Side-chain replacements in a nanobody designed against a Methanobrevibacter DUF3782 protein

A tyrosine set among acidic residues in a C-terminal loop was the most distinctive feature of the site studied here. The target, a DUF3782 domain-containing protein from Methanobrevibacter, otherwise presented a largely helical surface to the binder, a nanobody of 126 residues. All structures were computer models, and every effect on binding was estimated from them rather than measured.

Target sequence: MKSKEEIGEKIELLNDKIAGLRAEEDELTNELKVILAGSELQSIMLTSTLVNSEAQNRDLLEKFEKRAVELNKRYEEASIDGNAELKNQTHAMIWTNDIRLDTIKWVLEEDYEEI

Starting nanobody: QVQLVESGGGLVQPGGSLRLSCAASGSNFKYSTLGWYRQAPGKQRELVAHIMRYGAADYADSVKGRFTISRDNAKNTVYLQMNSLKPEDTAVYYCNEQRERFDFESLRFVVVYDSWGQGTQVTVSS

Computed backbone of the complex, before any changes:
């Protein structure tokens, strides 16, 4: 598992970036708005992992993996039904959950590949 | 050497069926998005179907209802079941394995692995 110092340094870097983007939030491109939202989510996720034990973080990983399976089923059902609005909403939820998954995996040192 | 090995191509009559398989090596297959692409002579390679790491599948409009992508993580294998084949489905079919990860420095999802098979010929003809 990453050390509390390593996690804390990442939180500080993210919060500095978030503050910079928020200072000009009304002028952000759509791409930068997405980056801001992802960075905010990641900072919240890291903060939670910092106060958790390794066992609590592994439980969190399992929770979000289960949610990923459920969301992927919903996405496929919406695609089959031709419900574009629900498909897009579910895709956004998958995007959010994948950031949580990748953040927790980084903390637990279970990244599948570093290349 | 070759990380993706396709099989199951061949010659088939219109209305027939084929099942393509693509076997990968390595322990990270379960984290991959797997895809089937095809390229007909003189055309650009196009997506046929893909299946996300947690199982969501998506299809090109031209194959919806006829083709089914599936994965077996225990065998490191992705499949394309192709039913009701048409002459327009004639192409070389390629397997793709891609992994993305959220990158903390760029704050974007980035591709960290992208691998292609050599292709398998599918010919639909009388």
């Amino acid at each position: 598992m990453k050390s509390k110092e390593e996690i804390g340094e990442k939180i500080e870097l993210l919060n500095d970036k978030i503050a910079g983007l928020r200072a000009e939030e009304d002028e952000l491109t759509n791409e930068l708005k997405v980056i801001l939202a992802g960075s905010e989510l990641q900072s919240i996720m890291l903060t939670s992992t910092l106060v958790n034990s390794e066992a609590q973080n592994r439980d969190l990983l399992e929770k979000f993996e289960k949610r990923a399976v459920e969301l992927n089923k919903r996405y496929e059902e919406a695609s089959i039904d031709g419900n574009a609005e629900l498909k897009n909403q579910t895709h956004a939820m998958i995007w959010t959950n994948d950031i949580r998954l990748d953040t927790i995996k980084w903390v637990l040192e279970e990244d599948y590949e570093e290349i | 050497q070759v990380q993706l090995v396709e099989s199951g191509g061949g010659l088939v009559q219109p209305g027939g069926s084929l099942r393509l398989s693509c076997a990968a090596s390595g322990s990270n297959f379960k984290y991959s998005t797997l895809g089937w692409y095809r390229q007909a002579p003189g055309k650009q390679r196009e997506l046929v179907a893909h299946i996300m790491r947690y199982g969501a599948a998506d299809y090109a409009d031209s194959v919806k209802g006829r083709f089914t992508i599936s994965r077996d993580n225990a065998k490191n294998t992705v499949y394309l079941q192709m039913n009701s084949l048409k002459p327009e489905d004639t192409a070389v079919y390629y397997c793709n394995e891609q992994r993305e990860r959220f990158d903390f420095e760029s704050l974007r999802f980035v591709v960290v692995y992208d691998s292609w098979g050599q292709g398998t010929q599918v010919t639909v003809s009388s």

Residues were numbered sequentially along each chain, without an antibody numbering scheme. Each trial was made on the best design so far, called the baseline, and compared with it.

The first trial changed binder Tyr31 to Lys in CDR1, where the ring had rested against the target's loop tyrosine, Tyr112. Predicted binding was improved, and the replacement was kept. The lysine formed a salt bridge with target Asp111, while binder Arg101 and the backbone of Phe102 gained hydrogen bonds to target Tyr112. A positive charge probably suited this acidic loop better than an aromatic ring did.

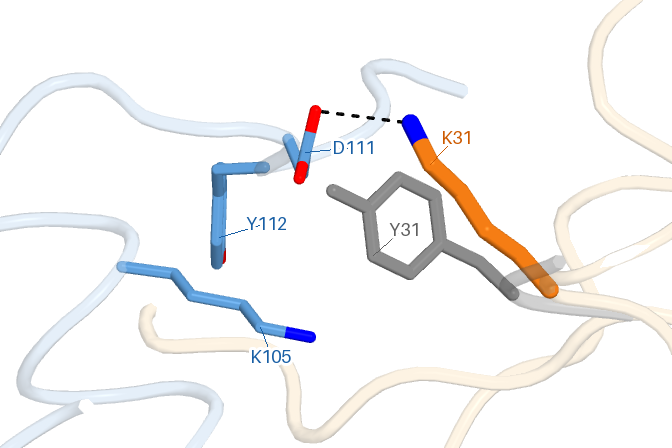
Binder Tyr31 to Lys beside target Lys105, Asp111 and Tyr112, with the old side chain in gray, the new one in orange and target residues in blue. Only one of the repeated predictions is pictured each time, with dashes for its possible hydrogen bonds; the description keeps to bonds found in a majority of the models.

The second trial combined Tyr54 to Asn in CDR2 with Val112 to Ser in CDR3. The tyrosine had lain against target Ala68, Val69, Asn72 and Leu101, and the valine against target Glu113 and Ile115. The variant came out far behind in the prediction and was discarded. It could not be placed reliably on the target. Both replacements traded nonpolar surface for a small polar group, a plausible cause, although their effects could not be separated.

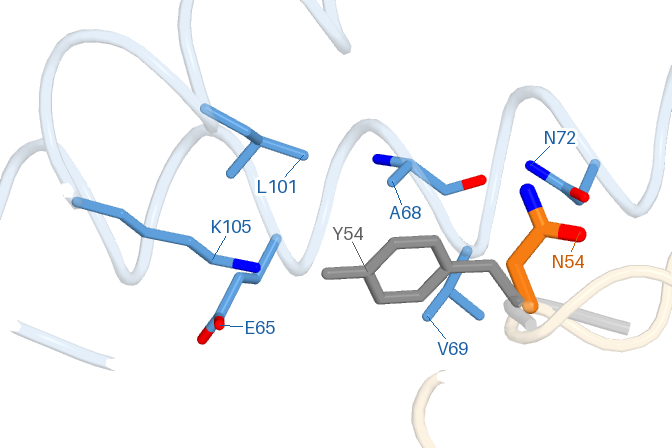
Binder Tyr54 to Asn, overlaid on the earlier pose, near target Ala68, Val69, Asn72 and Leu101.

In the third trial, binder Ala56 to Gly removed a CDR2 methyl group from a residue that touched target Asn72 and Tyr75 and hydrogen bonded to Asn72 through its backbone. The modelled interface improved, and Gly56 joined Lys31 in the baseline. The backbone bond survived, and binder Ala57 and Asp58 gained packing against target Glu76 and Lys87, respectively. Glycine may have let the loop settle closer to the helix or adopt a more comfortable backbone conformation.

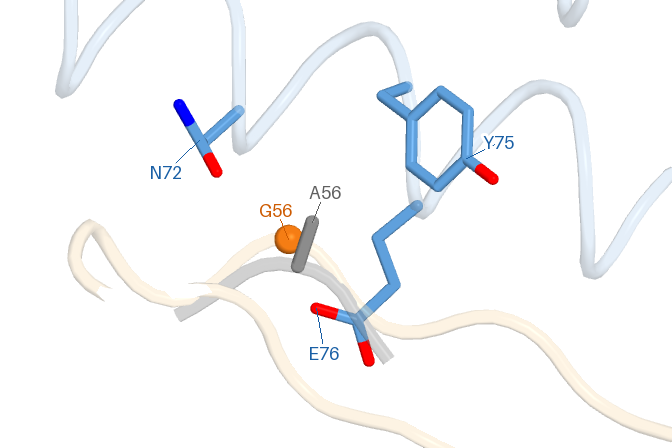
Binder Ala56 to Gly beside target Asn72, Tyr75 and Glu76.

The fourth trial paired Lys31 to Tyr with Met52 to Arg in CDR2. The lysine had formed a salt bridge with target Asp111, and the methionine had packed against target Tyr75. Predicted affinity fell, so neither replacement was retained. Tyr31 touched Asp111 without pairing with its charge. Arg52 added a hydrogen bond to target Tyr75, but the bond from binder Gly56 to target Asn72 disappeared. Given the first trial, the reversion probably contributed, leaving the arginine's own effect uncertain.

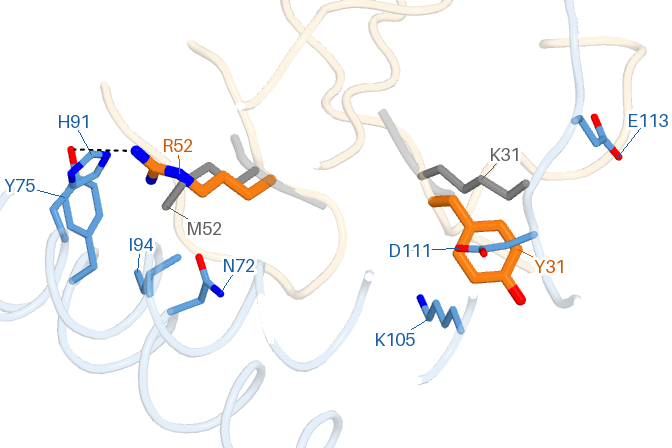
Binder Met52 to Arg and Lys31 to Tyr, with target Asn72, Tyr75, His91, Ile94 and Asp111.

Binder Val112 to Leu, the fifth trial, enlarged the side chain that lay against target Glu113 and Ile115. Predicted binding was essentially unchanged, and the baseline kept valine. Leucine still reached Ile115 but no longer Glu113, suggesting that either aliphatic residue could supply the nonpolar contact.

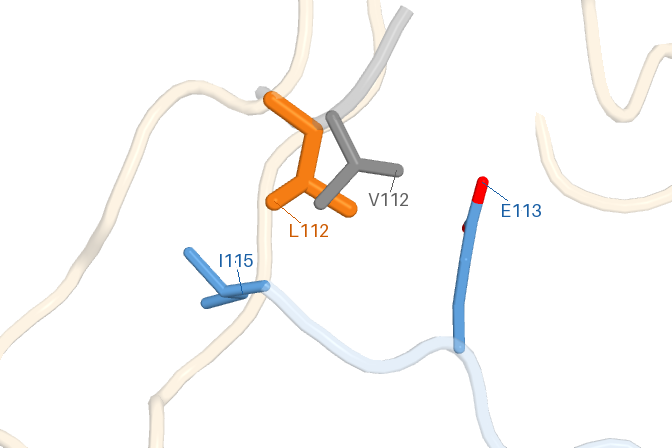
Binder Val112 to Leu beside target Glu113 and Ile115.

The sixth trial changed Phe109 to Ala in CDR3, removing a ring that had packed against target Trp95, Asp98 and Ile99. The modelled interface deteriorated, and the phenylalanine stayed. Alanine made no lasting contact, and binder Arg101 lost its hold on target Tyr112. A methyl group was probably too small to cover this mostly hydrophobic patch or to support the loop in the same position.

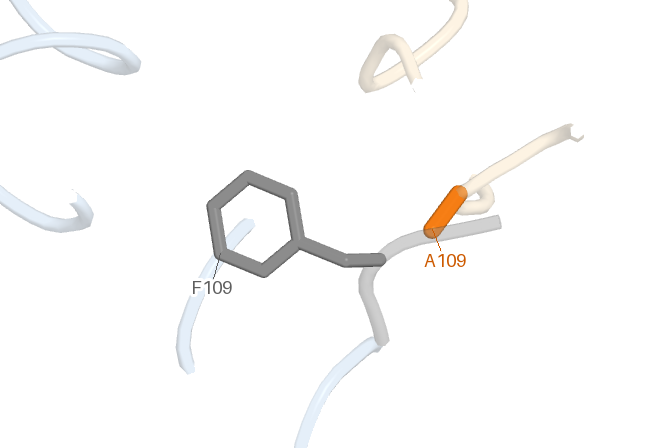
Binder Phe109 to Ala, with the old binder overlaid on the new pose and no target residue near enough to be drawn.

The seventh trial tested Gly56 to Asn, at the binder residue whose backbone bonded to target Asn72. Predicted binding was greatly reduced, and the variant was dropped. No dependable binding arrangement emerged. Asparagine can often adopt backbone conformations typical of glycine, so lack of room was a likelier explanation than backbone strain alone.

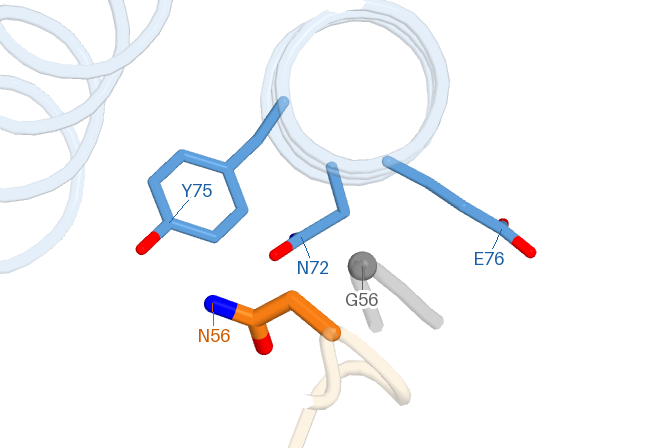
Binder Gly56 to Asn beside target Asn72, Tyr75 and Glu76.

Gly56 to Glu, the eighth trial, put a negative charge at the same point of contact with target Asn72. Predicted affinity fell sharply, and glycine was retained. The model again gave no trustworthy placement. Crowding was a likely cause, perhaps compounded by repulsion from target Glu76.

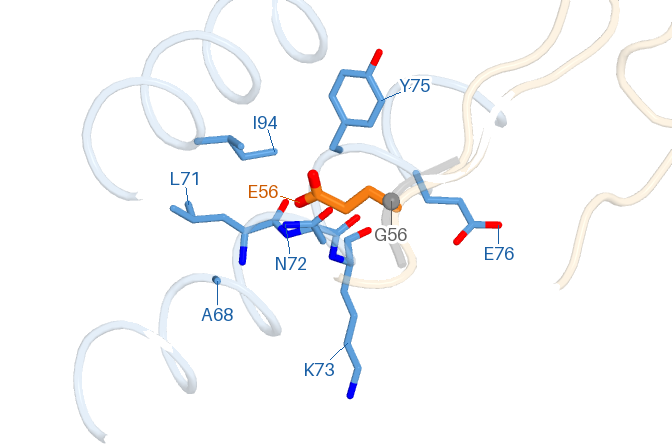
Binder Gly56 to Glu, overlaid on the earlier pose, near target Asn72, Lys73, Tyr75 and Glu76.

In the ninth trial, Gly56 to Leu placed a hydrophobic side chain on that backbone beside target Asn72. This variant finished far behind the baseline in the prediction and was set aside, its position on the target unresolved. Polar, charged and nonpolar replacements had now fared alike, pointing to size as the constraint: alanine was accommodated, but glycine was preferred.

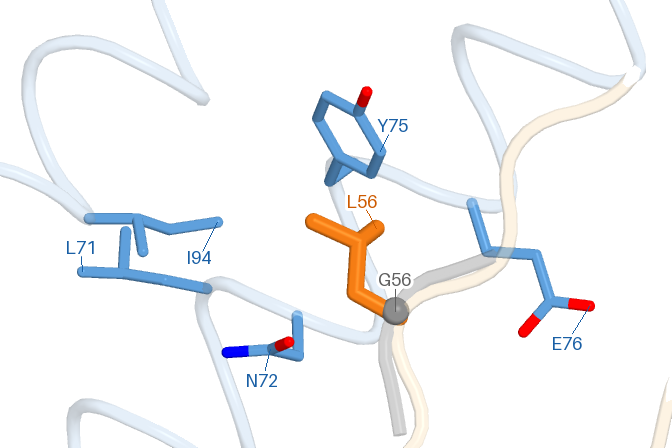
Binder Gly56 to Leu, overlaid on the earlier pose, near target Leu71, Asn72, Tyr75 and Glu76.

The tenth trial changed Asp58 to Glu in CDR2. The aspartate had hydrogen bonded to target Tyr75 and Ser79 and formed a salt bridge with target Lys87. The modelled interface deteriorated severely, so Asp58 remained. No convincing complex was obtained even though the charge was conserved. The extra methylene probably carried the carboxylate beyond the point where it could meet these partners together.

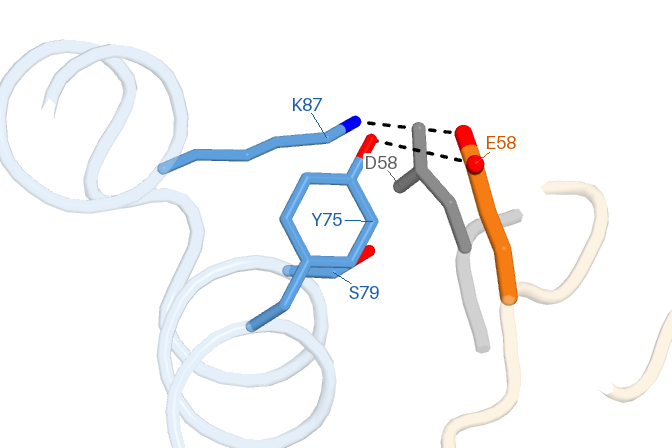
Binder Asp58 to Glu beside target Tyr75, Ser79 and Lys87.

The eleventh trial combined Lys31 to His with Arg53 to Met in CDR2. The lysine had paired with target Asp111, and the arginine with target Asp98 and Asp102, close to the like charge of target Lys105. Predicted binding was much reduced, and both replacements were rejected. His31 made a hydrogen bond to Asp111 in place of the salt bridge, while Met53 only grazed target Lys105. Losing charge pairing at both positions apparently outweighed any relief from repulsion, though neither replacement was tested alone.

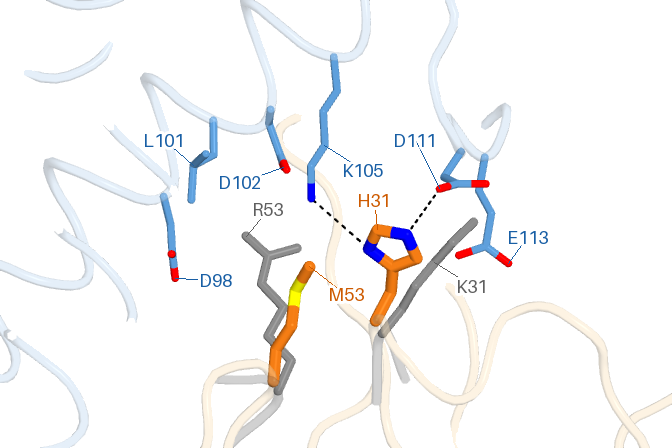
Binder Arg53 to Met and Lys31 to His, with target Asp98, Asp102, Lys105 and Asp111.

In the twelfth trial, Gln98 to Arg and Glu105 to Asp altered two CDR3 residues that had no persistent contact with the target. Predicted affinity stayed about level, and the baseline stood. Arg98 remained out of contact, while Asp105 formed a salt bridge with target Lys10 but also approached target Glu114. That repulsion and the lost salt bridge from binder Lys31 to target Asp111 may have offset the gain.

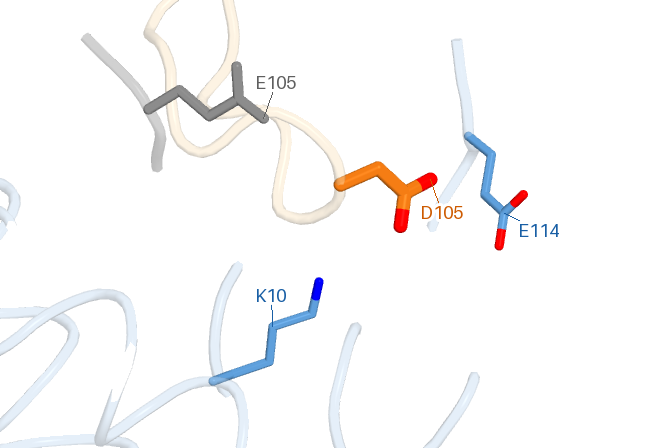
Binder Glu105 to Asp, with the old binder overlaid on the new pose, near target Lys10 and Glu114.

The thirteenth trial combined Phe104 to Ile and Arg108 to Ser, both in CDR3. The phenylalanine had packed against target Lys10, Gln42, Thr103, Trp106 and Tyr112, and the arginine had paired with target Glu31. The variant came out ahead in the prediction and became the baseline. Ile104 packed against target Leu46, Trp106 and Tyr112, and its backbone bonded to Lys10 and Tyr112. Ser108 merely brushed target Lys17, while binder Asn28 and Lys31 gained polar contacts with target Glu113. The loop appeared to have found a better seat, although the benefit could not be assigned to either replacement.

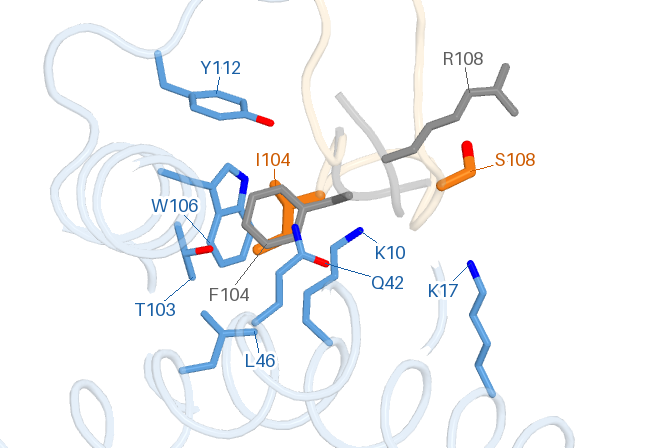
Binder Phe104 to Ile and Arg108 to Ser, with target Lys10, Lys17, Leu46, Trp106 and Tyr112.

The fourteenth trial applied Gln98 to Arg and Glu105 to Asp to this new baseline. Binder Gln98 still lacked a stable contact, but Glu105 now formed a salt bridge with target Lys10 and a hydrogen bond to target Trp106. This time predicted affinity fell steeply, and the pair was not adopted. Arg98 again made no lasting contact, and Asp105 hardly reached Lys10 or Trp106. Shortening the acid probably became costly once it had partners to lose, though an indirect effect of the arginine could not be excluded.

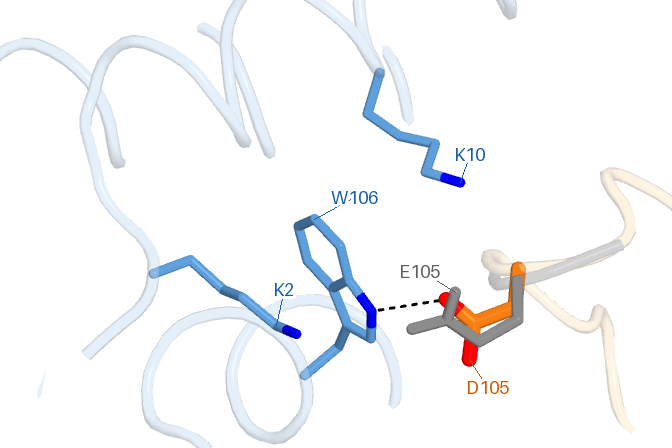
Binder Glu105 to Asp near target Lys2, Lys10 and Trp106.

The fifteenth trial paired Arg101 to His with Ile104 to Val in CDR3. The arginine had engaged target Tyr112, Glu113 and Ile115, including a salt bridge to Glu113, and the isoleucine had lain against target Leu46, Trp106 and Tyr112. Predicted binding was reduced, leaving the baseline in place. His101 made only a marginal contact with target Asp102, and Val104 packed against target Thr103 and Trp106 without the earlier backbone bonds. Both shorter residues had lost contact with the target's C-terminal loop, so either could have been responsible.

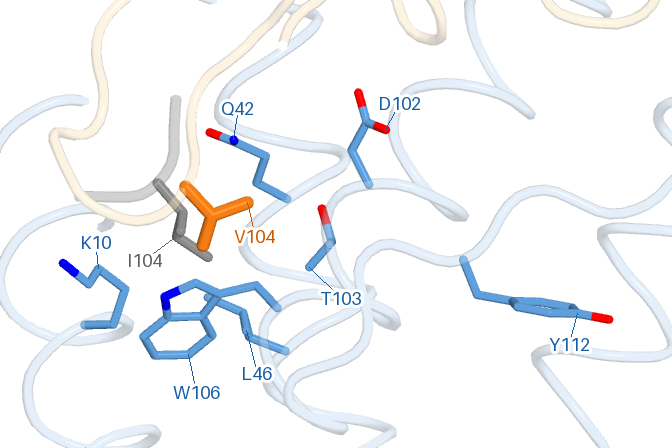
Binder Ile104 to Val near target Leu46, Thr103, Trp106 and Tyr112.

In the sixteenth trial, Tyr59 to Ser altered a CDR2 residue that only lightly touched target Glu76 and Ser79. The modelled interface deteriorated greatly, with no reliable placement of the binder, and the tyrosine was kept. Its slight contacts did not explain so large an effect; the ring may have supported the nanobody's own structure.

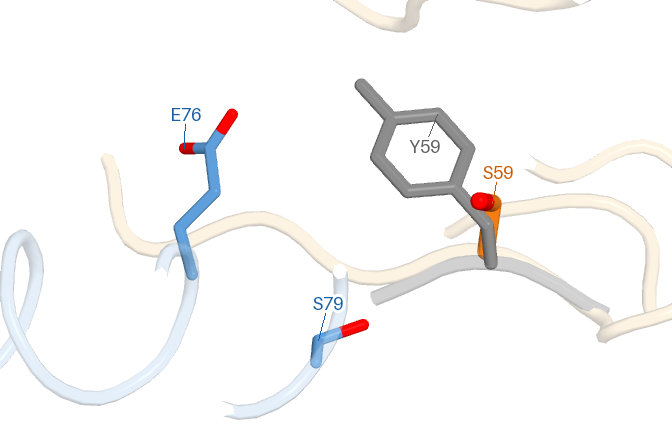
Binder Tyr59 to Ser, overlaid on the earlier pose, near target Glu76 and Ser79.

The best design overall was that of the thirteenth trial, carrying Tyr31 to Lys, Ala56 to Gly, Phe104 to Ile and Arg108 to Ser. Its interface was modelled with confidence, and its predicted binding was greatly improved over the starting nanobody.

Final nanobody: QVQLVESGGGLVQPGGSLRLSCAASGSNFKKSTLGWYRQAPGKQRELVAHIMRYGGADYADSVKGRFTISRDNAKNTVYLQMNSLKPEDTAVYYCNEQRERFDIESLSFVVVYDSWGQGTQVTVSS

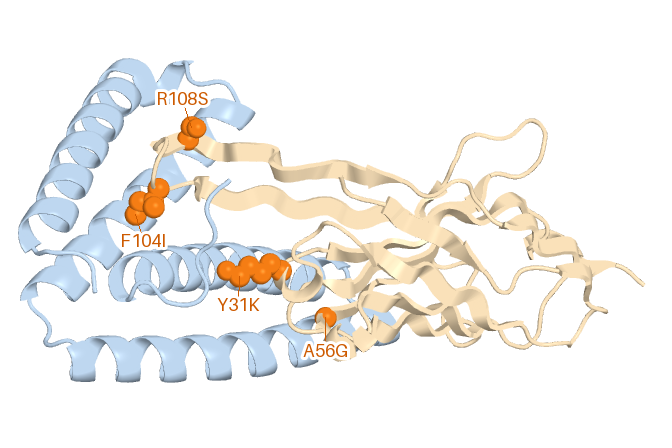
The whole final complex, with the target in pale blue, the binder in pale orange and side chains differing from the start as orange spheres.

Taken together, the predictions favored positive charges facing the target's acidic groups: binder Lys31 and Arg101 toward Asp111 and Glu113, and binder Arg53 toward Asp98 and Asp102. They also favored acids of the appropriate length, with binder Asp58 at target Ser79 and Lys87 and binder Glu105 at target Lys10 and Trp106. Nonpolar contact came from binder Tyr54 at target Ala68 and Leu101, binder Phe102 at target Ile35, Trp95 and Ile99, and binder Ile104 at target Leu46, Trp106 and Tyr112, while valine or leucine served at binder position 112. Support for positions 53, 54, 101, 104 and 105 came from paired replacements, and Phe102 was never varied. The clearest changes to avoid were anything larger than alanine at binder position 56, where glycine did best, lengthening Asp58, and truncating Tyr59 or Phe109, although the latter was tested only before CDR3 was altered and lacked a steady target contact in the final model.